User: A tryptophan near the start of the chain marks this site on a palmitoyl-protein hydrolase from Chelicerata. How does my 63-residue minibinder sit against it?

Target: MRMTAWFDLCSLDPNGREDEPGIKAAAEGIHRLIADEEKAGISSDRIVLGGFSMGGALALYSGLRYPKPLAGILGLSCWLPLFKHFPAAAVGNHDTPIMMCHGDCDDLVPMRWGQLTADLLKTFVKDVTFRQYKGMGHSSCEELRDGRPSSGRHPHMGS

Starting binder: MKKYKIRKVNGKIAVEIRGKGLTMEEILEIFMEILNEIMKKEGLKNNNFIIKEYDDFTKLVIL

This is the structural model for those sequences.
């Protein structure tokens, strides 16, 4: 399976290499798209920025690097790229609601990376929700389409 | 049950959702359904989206 790549995936290890120039260039592209919507007449605080997998990673990164408030940020089956640069790298959206959703059977992007991301974000973003979907893999499937969060979200995450 | 229409505008998938004040949970449900449809047609291309909240409706655009 081939994924659309906004930037190169070098490693999903927290200590691994990342494509920093590619991530930053992709974020600039997202910023231009949001700015174009504002020029067309919709305020950024009426825009939710979201994404799935690499797109979710880009949504988190580019949203936290956007200087104007967004209505929300939604990250699905994803992580925060360049996470060691945060919280210092955050430019804005510290008060913007962030929701992350992740299946606990994700073999491509382990839920552990989503959980670590959410834990980091909670240290500097006021409103962060992380929802686990029991039995769900990387992408949605019909048996998991219900979309209900796992009832055991606290036992798996720790406080 | 939320009613929505899926359209293609300039090669991009746009979803118009009838109603005001969608919750993040409602947005997630609609996006998961749309993601399944996108995977059937084109794989995981262009997996970012924006949601624009207007006074009388909400519009989701796959980027």
């Amino acid at each position: 399976m081939r994924m659309t790549a906004w930037f190169d995936l070098c490693s999903l290890d927290p200590n691994g290499r990342e494509d920093e120039p590619g991530i930053k260039a992709a974020a600039e592209g997202i910023h231009r798209l949001i700015a174009d919507e504002e020029k067309a007449g919709i305020s950024s605080d009426r825009i939710v920025l979201g994404g799935f997998s690499m797109g979710g990673a880009l949504a988190l990164y580019s949203g936290l690097r956007y200087p104007k408030p967004l209505a929300g940020i939604l990250g699905l089956s994803c992580w925060l790229p360049l996470f060691k640069h945060f919280p210092a790298a955050a430019v804005g959206n510290h008060d913007t609601p962030i929701m992350m959703c992740h299946g606990d059977c994700d073999d491509l992007v382990p839920m552990r990376w989503g959980q670590l991301t959410a834990d980091l974000l909670k240290t500097f973003v006021k409103d962060v929700t992380f929802r686990q979907y029991k039995g769900m893999g990387h992408s949605s499937c019909e048996e998991l389409r219900d979309g209900r969060p796992s009832s055991g979200r606290h036992p798996h995450m720790g406080s | 049950m939320k009613k929505y229409k899926i359209r293609k505008v300039n090669g991009k998938i746009a979803v118009e959702i009838r109603g005001k004040g969608l919750t993040m949970e409602e947005i997630l449900e609609i996006f998961m359904e749309i993601l399944n449809e996108i995977m059937k047609k084109e794989g995981l291309k262009n997996n970012n989206f924006i949601i624009k909240e207007y006074d009388d409706f909400t519009k989701l655009v796959i980027l």

Advisor: The binder's N48 lies against that tryptophan, target W6. The binder's third strand then pairs with the backbone of target G50, V48 and R46, while its first helix covers hydrophobic target residues including F52, L74, L76 and M99. These structures, and every verdict on binding, are computed rather than measured.

User: The first step is K52W in the binder. What happens?

Advisor: K52 touches target I42 and forms a salt bridge with target E37. Tryptophan is predicted to be harmless, but offers no gain and is not kept. It rests against target I47 in a shifted pose, so new hydrophobic contact may offset the lost charge pair.

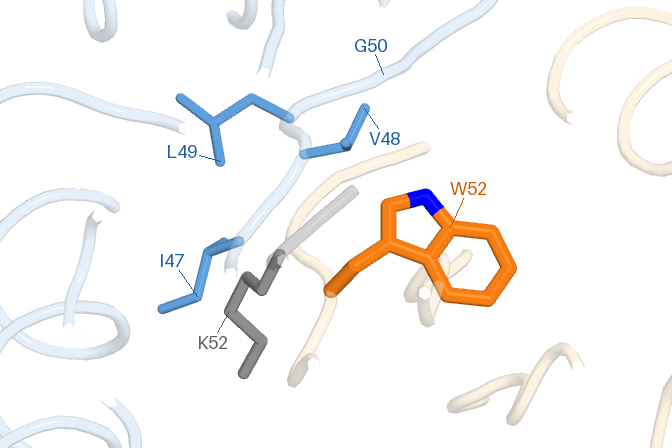
K52W near target I47, V48, L49 and G50, with the old binder overlaid on the new pose (old side chain gray, new orange, target residues blue). Each close-up shows one of several predicted models, with close polar atoms joined by dashes; only those that persist from model to model count as bonds in the text.

User: What about Y54A?

Advisor: Y54, in the loop after the third strand, leans on target I42. Predicted affinity stays level with the start. Alanine makes no lasting contact and the pose shifts, suggesting that the ring is dispensable here.

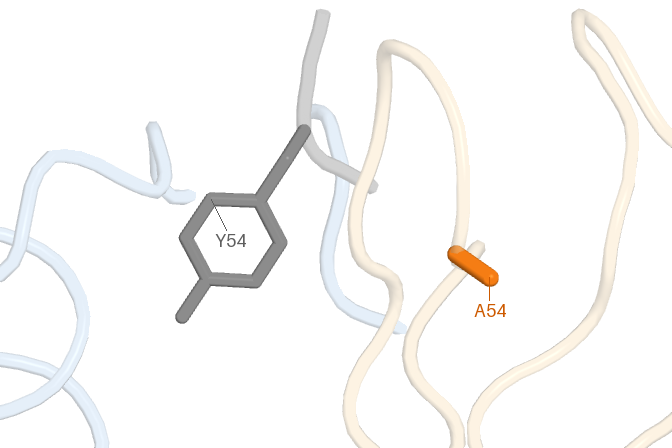
Y54A, with the old binder overlaid on the new pose and no target residue close enough to draw.

User: And Y54D?

Advisor: This removes the same ring from target I42, and the variant is predicted to bind more weakly than the start. It cannot be placed reliably on the target. Since alanine is tolerated, the trouble is probably the added charge, between the binder's already acidic E53 and D55.

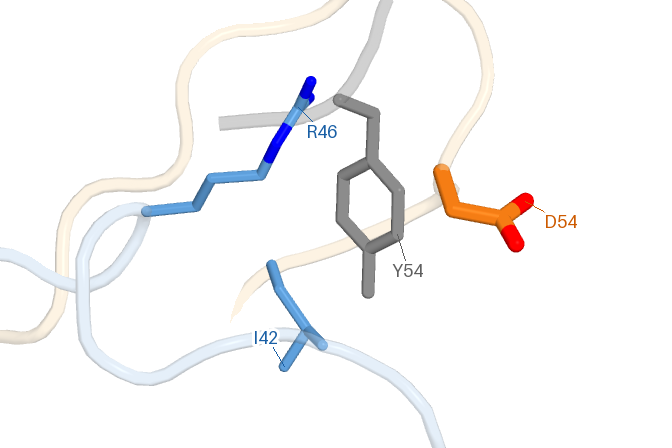
Y54D laid onto the earlier design's pose, with target I42 and R46.

User: What does E25D do?

Advisor: E25, on the first helix, lies against target R131 and forms a salt bridge with it. Computed binding is essentially unchanged. Aspartate preserves the bridge, so a shorter acid apparently reaches well enough.

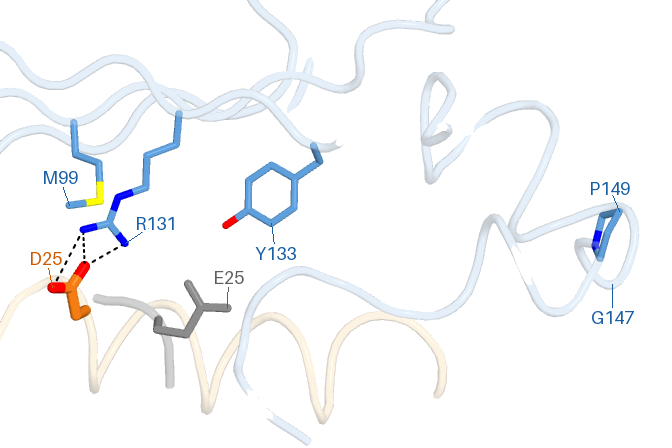
E25D with target M99, R131 and Y133.

User: Back at position 52, how does K52L fare?

Advisor: Again the lysine's contact with target I42 and salt bridge to target E37 are at stake. The variant is expected to bind about as well as the start. Leucine touches target E37, I42 and I47, which may compensate for the missing charge.

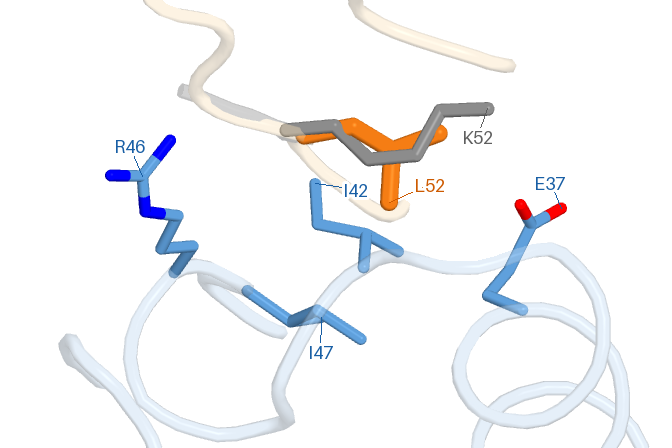
K52L with target E37, I42, R46 and I47.

User: What about L44N?

Advisor: L44 is a loop residue whose backbone hydrogen-bonds to target T4. The mutation is predicted to be harmless. Asparagine touches target M1 and M3 and bonds backbone to backbone with target T4, an interaction that presumably needs no particular side chain.

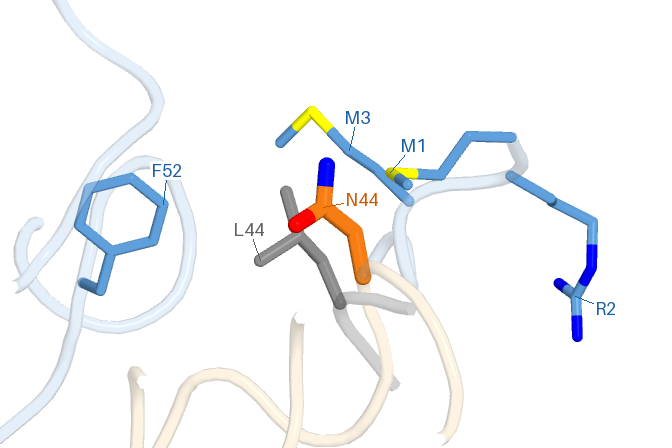
L44N with target M1, R2, M3 and F52.

User: And M39S?

Advisor: M39, on the first helix, has no consistent contact with the target. Predicted affinity hardly moves. Serine meets target C141 in a shifted pose, but that contact seems to add little.

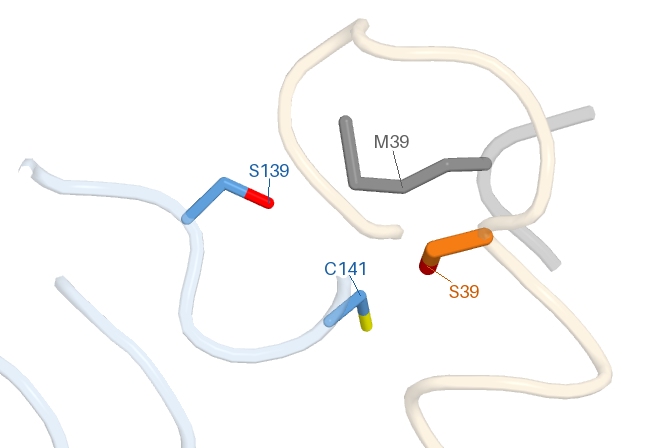
M39S with target S139 and C141.

User: What happens with F49N?

Advisor: F49, on the third strand, lies over target G50, G51 and L74 and pairs with the backbone of that G50. Computed binding stays about the same, so the start remains the best design so far. Asparagine, however, holds no steady contact, and the binder adopts a different pose. The result may therefore say little about the ring's value in the original arrangement.

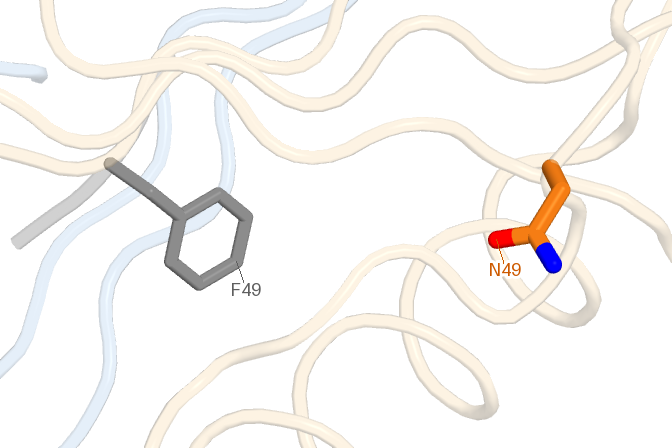
F49N, with the old binder overlaid on the new pose and no target residue within drawing range.

User: What about I51L?

Advisor: I51, in the same strand, rests against target V48 and pairs with its backbone. The variant is predicted to bind far more tightly and becomes the best design so far. Leucine keeps both interactions. Meanwhile binder M24, I27 and F31 gain contact with target G72, V48 and G51, respectively, while binder N47, F49 and I50 give up some contact. Leucine's shape may let the helix settle better, though similar shifts appear in neutral variants, so the contacts do not fully explain the gain.

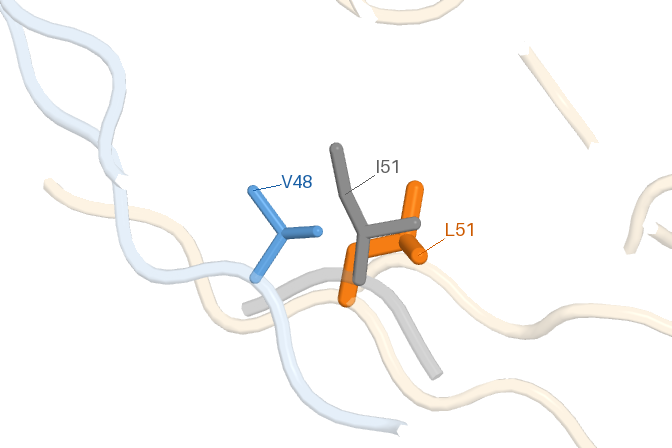
I51L with target V48.

User: With I51L carried forward, what does K45E do?

Advisor: K45, in the loop before the third strand, only grazes target F52 in this design. Predicted affinity decreases. Glutamate finds no steady partner, and binder N46 loses its hydrogen bond to the backbone of target T4. Reversing the charge may unsettle the loop.

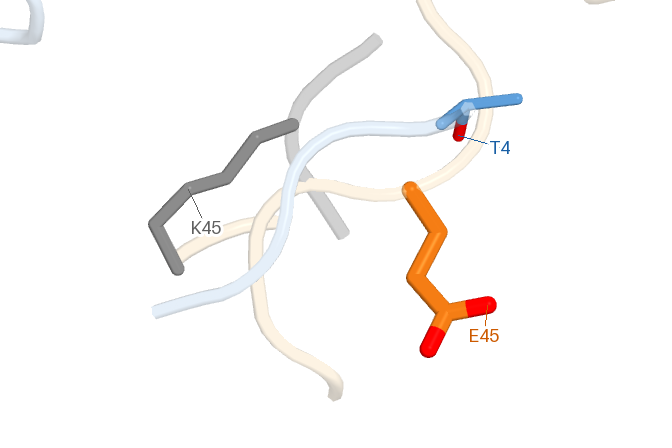
K45E near target T4, with the old binder overlaid on the new pose.

User: And L51M?

Advisor: L51 holds target V48 through both side chain and backbone. The methionine variant is expected to be a far weaker binder, and no trustworthy pose emerges. Isoleucine, leucine and methionine are all hydrophobic and similar in size, so this position appears to select for shape.

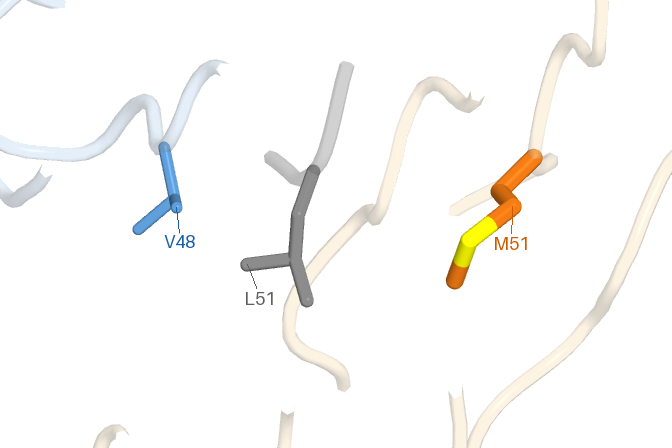
L51M laid onto the earlier design's pose, with target V48.

User: How does E53I fare?

Advisor: E53, at the end of the third strand, pairs with the backbone of target R46. Computed binding goes down. Isoleucine preserves that pairing and the strand gains contacts, but binder M24, I27 and F31 lose touch with target L74, V48 and G51, respectively. The strand may be fitting more closely at the helix's expense.

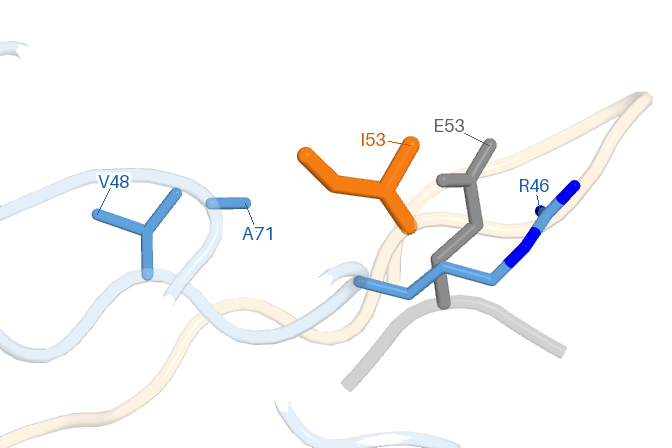
E53I with target R46, V48 and A71.

User: What about N48P?

Advisor: N48, just before the third strand, touches target W6 and G55, with hydrogen bonds to that tryptophan and the backbone of target G50 and G55. Predicted affinity increases greatly, making I51L+N48P the best design so far. Proline still lies against target W6 and G55, without those hydrogen bonds. Binder N46 trades its bonds to target T4 and S53 for backbone pairing with target G55, and binder K45 and F49 settle against target F52 and G51. Proline restricts the backbone, and may hold the loop in a shape that suits the site.

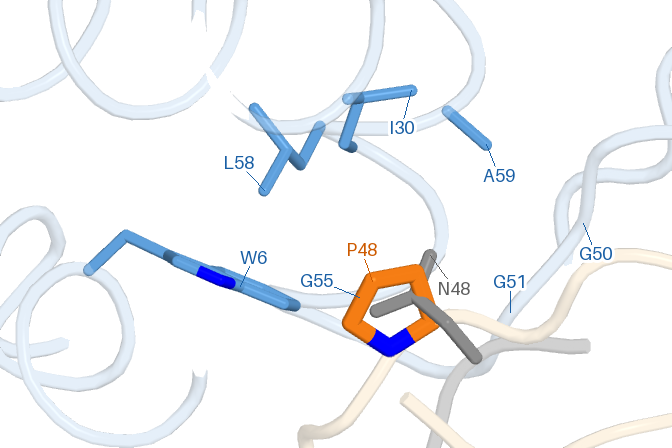
N48P with target W6, G50, G51 and G55.

User: On that double mutant, what does K40P do?

Advisor: K40, late in the first helix, just brushes target S139. The mutation is predicted to be harmless, and is not kept. Proline has no steady contact there. It usually disrupts helices, but a disturbance near the helix end may matter little to the interface.

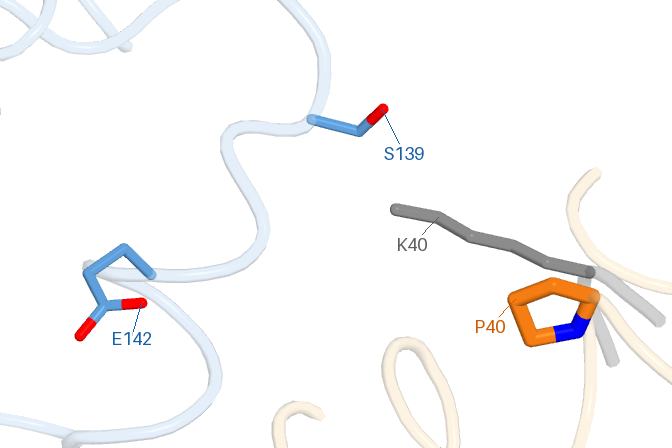
K40P with target S139 and E142.

User: And M32V?

Advisor: M32, in the middle of that helix, touches target L76, C141 and L144. Computed binding holds steady. Valine scarcely reaches target L76, while binder I27 regains contact with target V48. Methionine's long reach seems unnecessary, or its loss is offset.

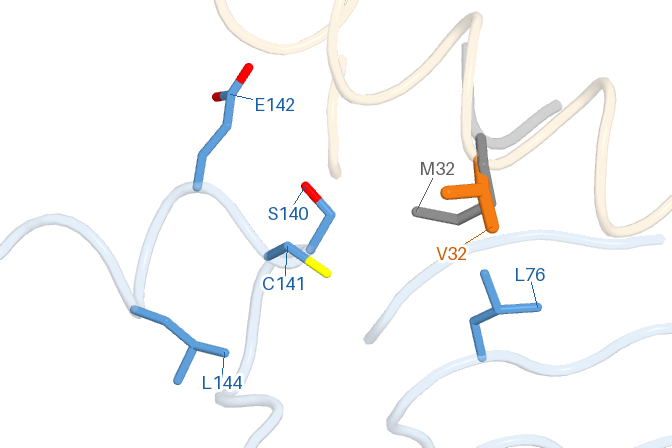
M32V with target L76, C141 and L144.

User: What happens with P48L?

Advisor: P48 sits against target W6 and G55. With leucine, the design is predicted to bind more weakly. The new side chain keeps those neighbors and adds target I30, L58 and A59, but among other rearrangements, binder K45, F49 and I50 lose contact with target F52, G51 and I47, respectively. Proline outdoes both asparagine and leucine, suggesting that backbone shape matters more here than hydrogen bonds or extra hydrophobic surface.

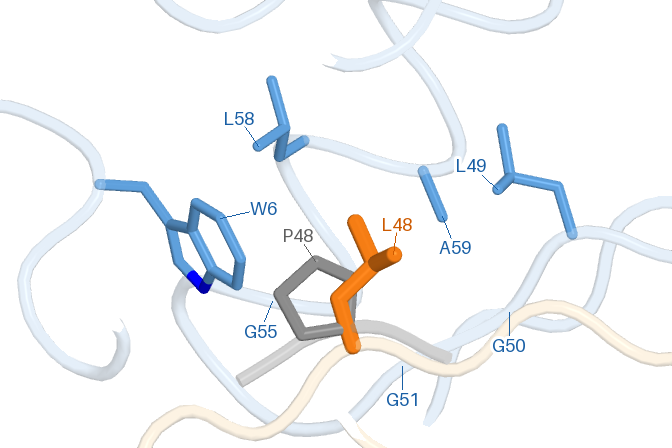
P48L with target W6, G55, L58 and A59.

User: What does K52L do when added to I51L+N48P?

Advisor: Here K52 lies against target E37 and forms a salt bridge with it. Computed binding goes down sharply. Leucine only skims target R46, I47 and V48. The same mutation is neutral in the starting design, where leucine makes fuller contact, so this version of the binder seems unable to compensate for the lost bridge.

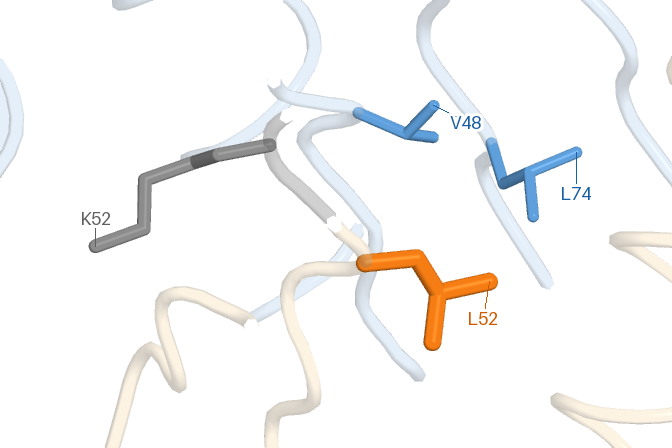
K52L with target V48 and L74, the old binder overlaid on the new pose.

User: And E25D on the same background?

Advisor: E25 still forms its salt bridge with target R131. Predicted affinity is about that of the best design so far. Aspartate keeps the bridge, and binder I27 picks up target V48. In both backgrounds, the length of the acid appears unimportant.

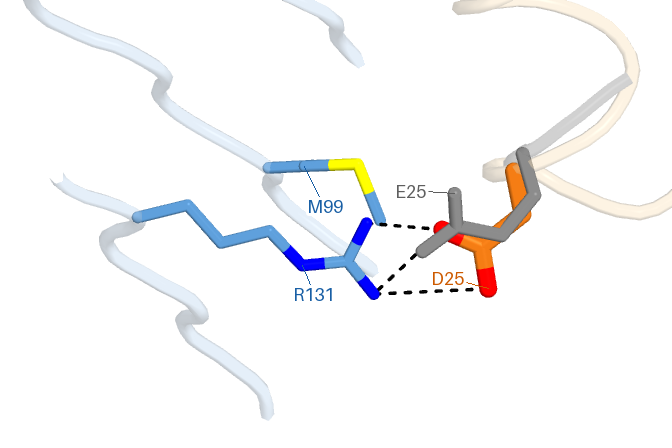
E25D with target M99 and R131.

User: What about F49M?

Advisor: F49 now covers target L49, G50, G51 and L74, and pairs with the backbone of target G50. The variant is expected to be a much weaker binder. Methionine makes no lasting contact and the pose shifts, rearranging the helix contacts: binder L28 leaves target L76, and binder F31 trades target F52 for L74. A flat ring probably suits the surface left open by the glycines and anchors this pose. The neutral F49N result comes from the starting design, and it too involves leaving the original pose.

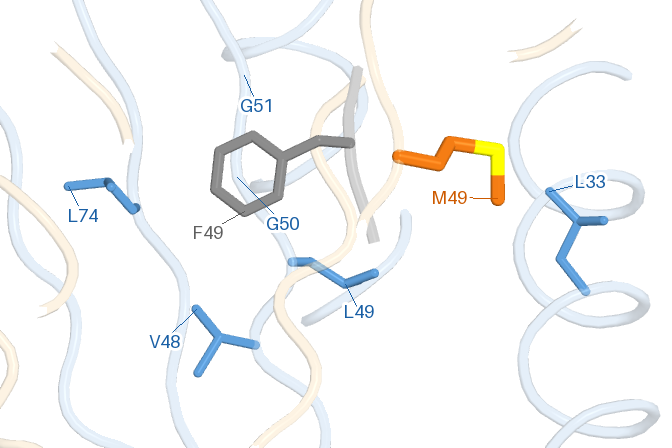
F49M with target L49, G50, G51 and L74.

User: Which design is best overall?

Advisor: It is I51L+N48P, which is predicted to bind far more tightly than the start, with a confidently modelled interface.

Final binder: MKKYKIRKVNGKIAVEIRGKGLTMEEILEIFMEILNEIMKKEGLKNNPFILKEYDDFTKLVIL

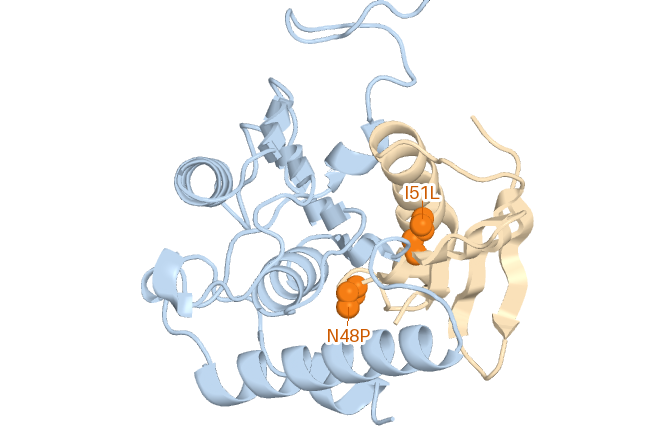
The whole final complex, target pale blue and binder pale orange, with the side chains changed by I51L+N48P as orange spheres.

User: So what does this target want from a binder?

Advisor: The predictions favor a strand paired with the backbone of target R46, V48 and G50, beside a helix that covers the hydrophobic patch around target F52, L74, L76 and M99. Binder M24, L28, F31 and L35 supply much of that helix face, although no step tests them.

The clearest preferences in the binder are a rigid proline at 48 against target W6, and leucine at 51 against target V48. With those in place, the predictions favor phenylalanine at 49 over the target's glycines and lysine at 52 opposite target E37. Either acid serves at binder position 25 facing target R131, and positions 32, 39, 40 and 44 tolerate the replacements tried.

They argue against methionine at binder positions 49 or 51, leucine at 48, glutamate at 45, isoleucine at 53 and aspartate at 54. Leucine at 52 is also best avoided: predicted to be harmless in the starting design, it is predicted to be very harmful once P48 and L51 are present.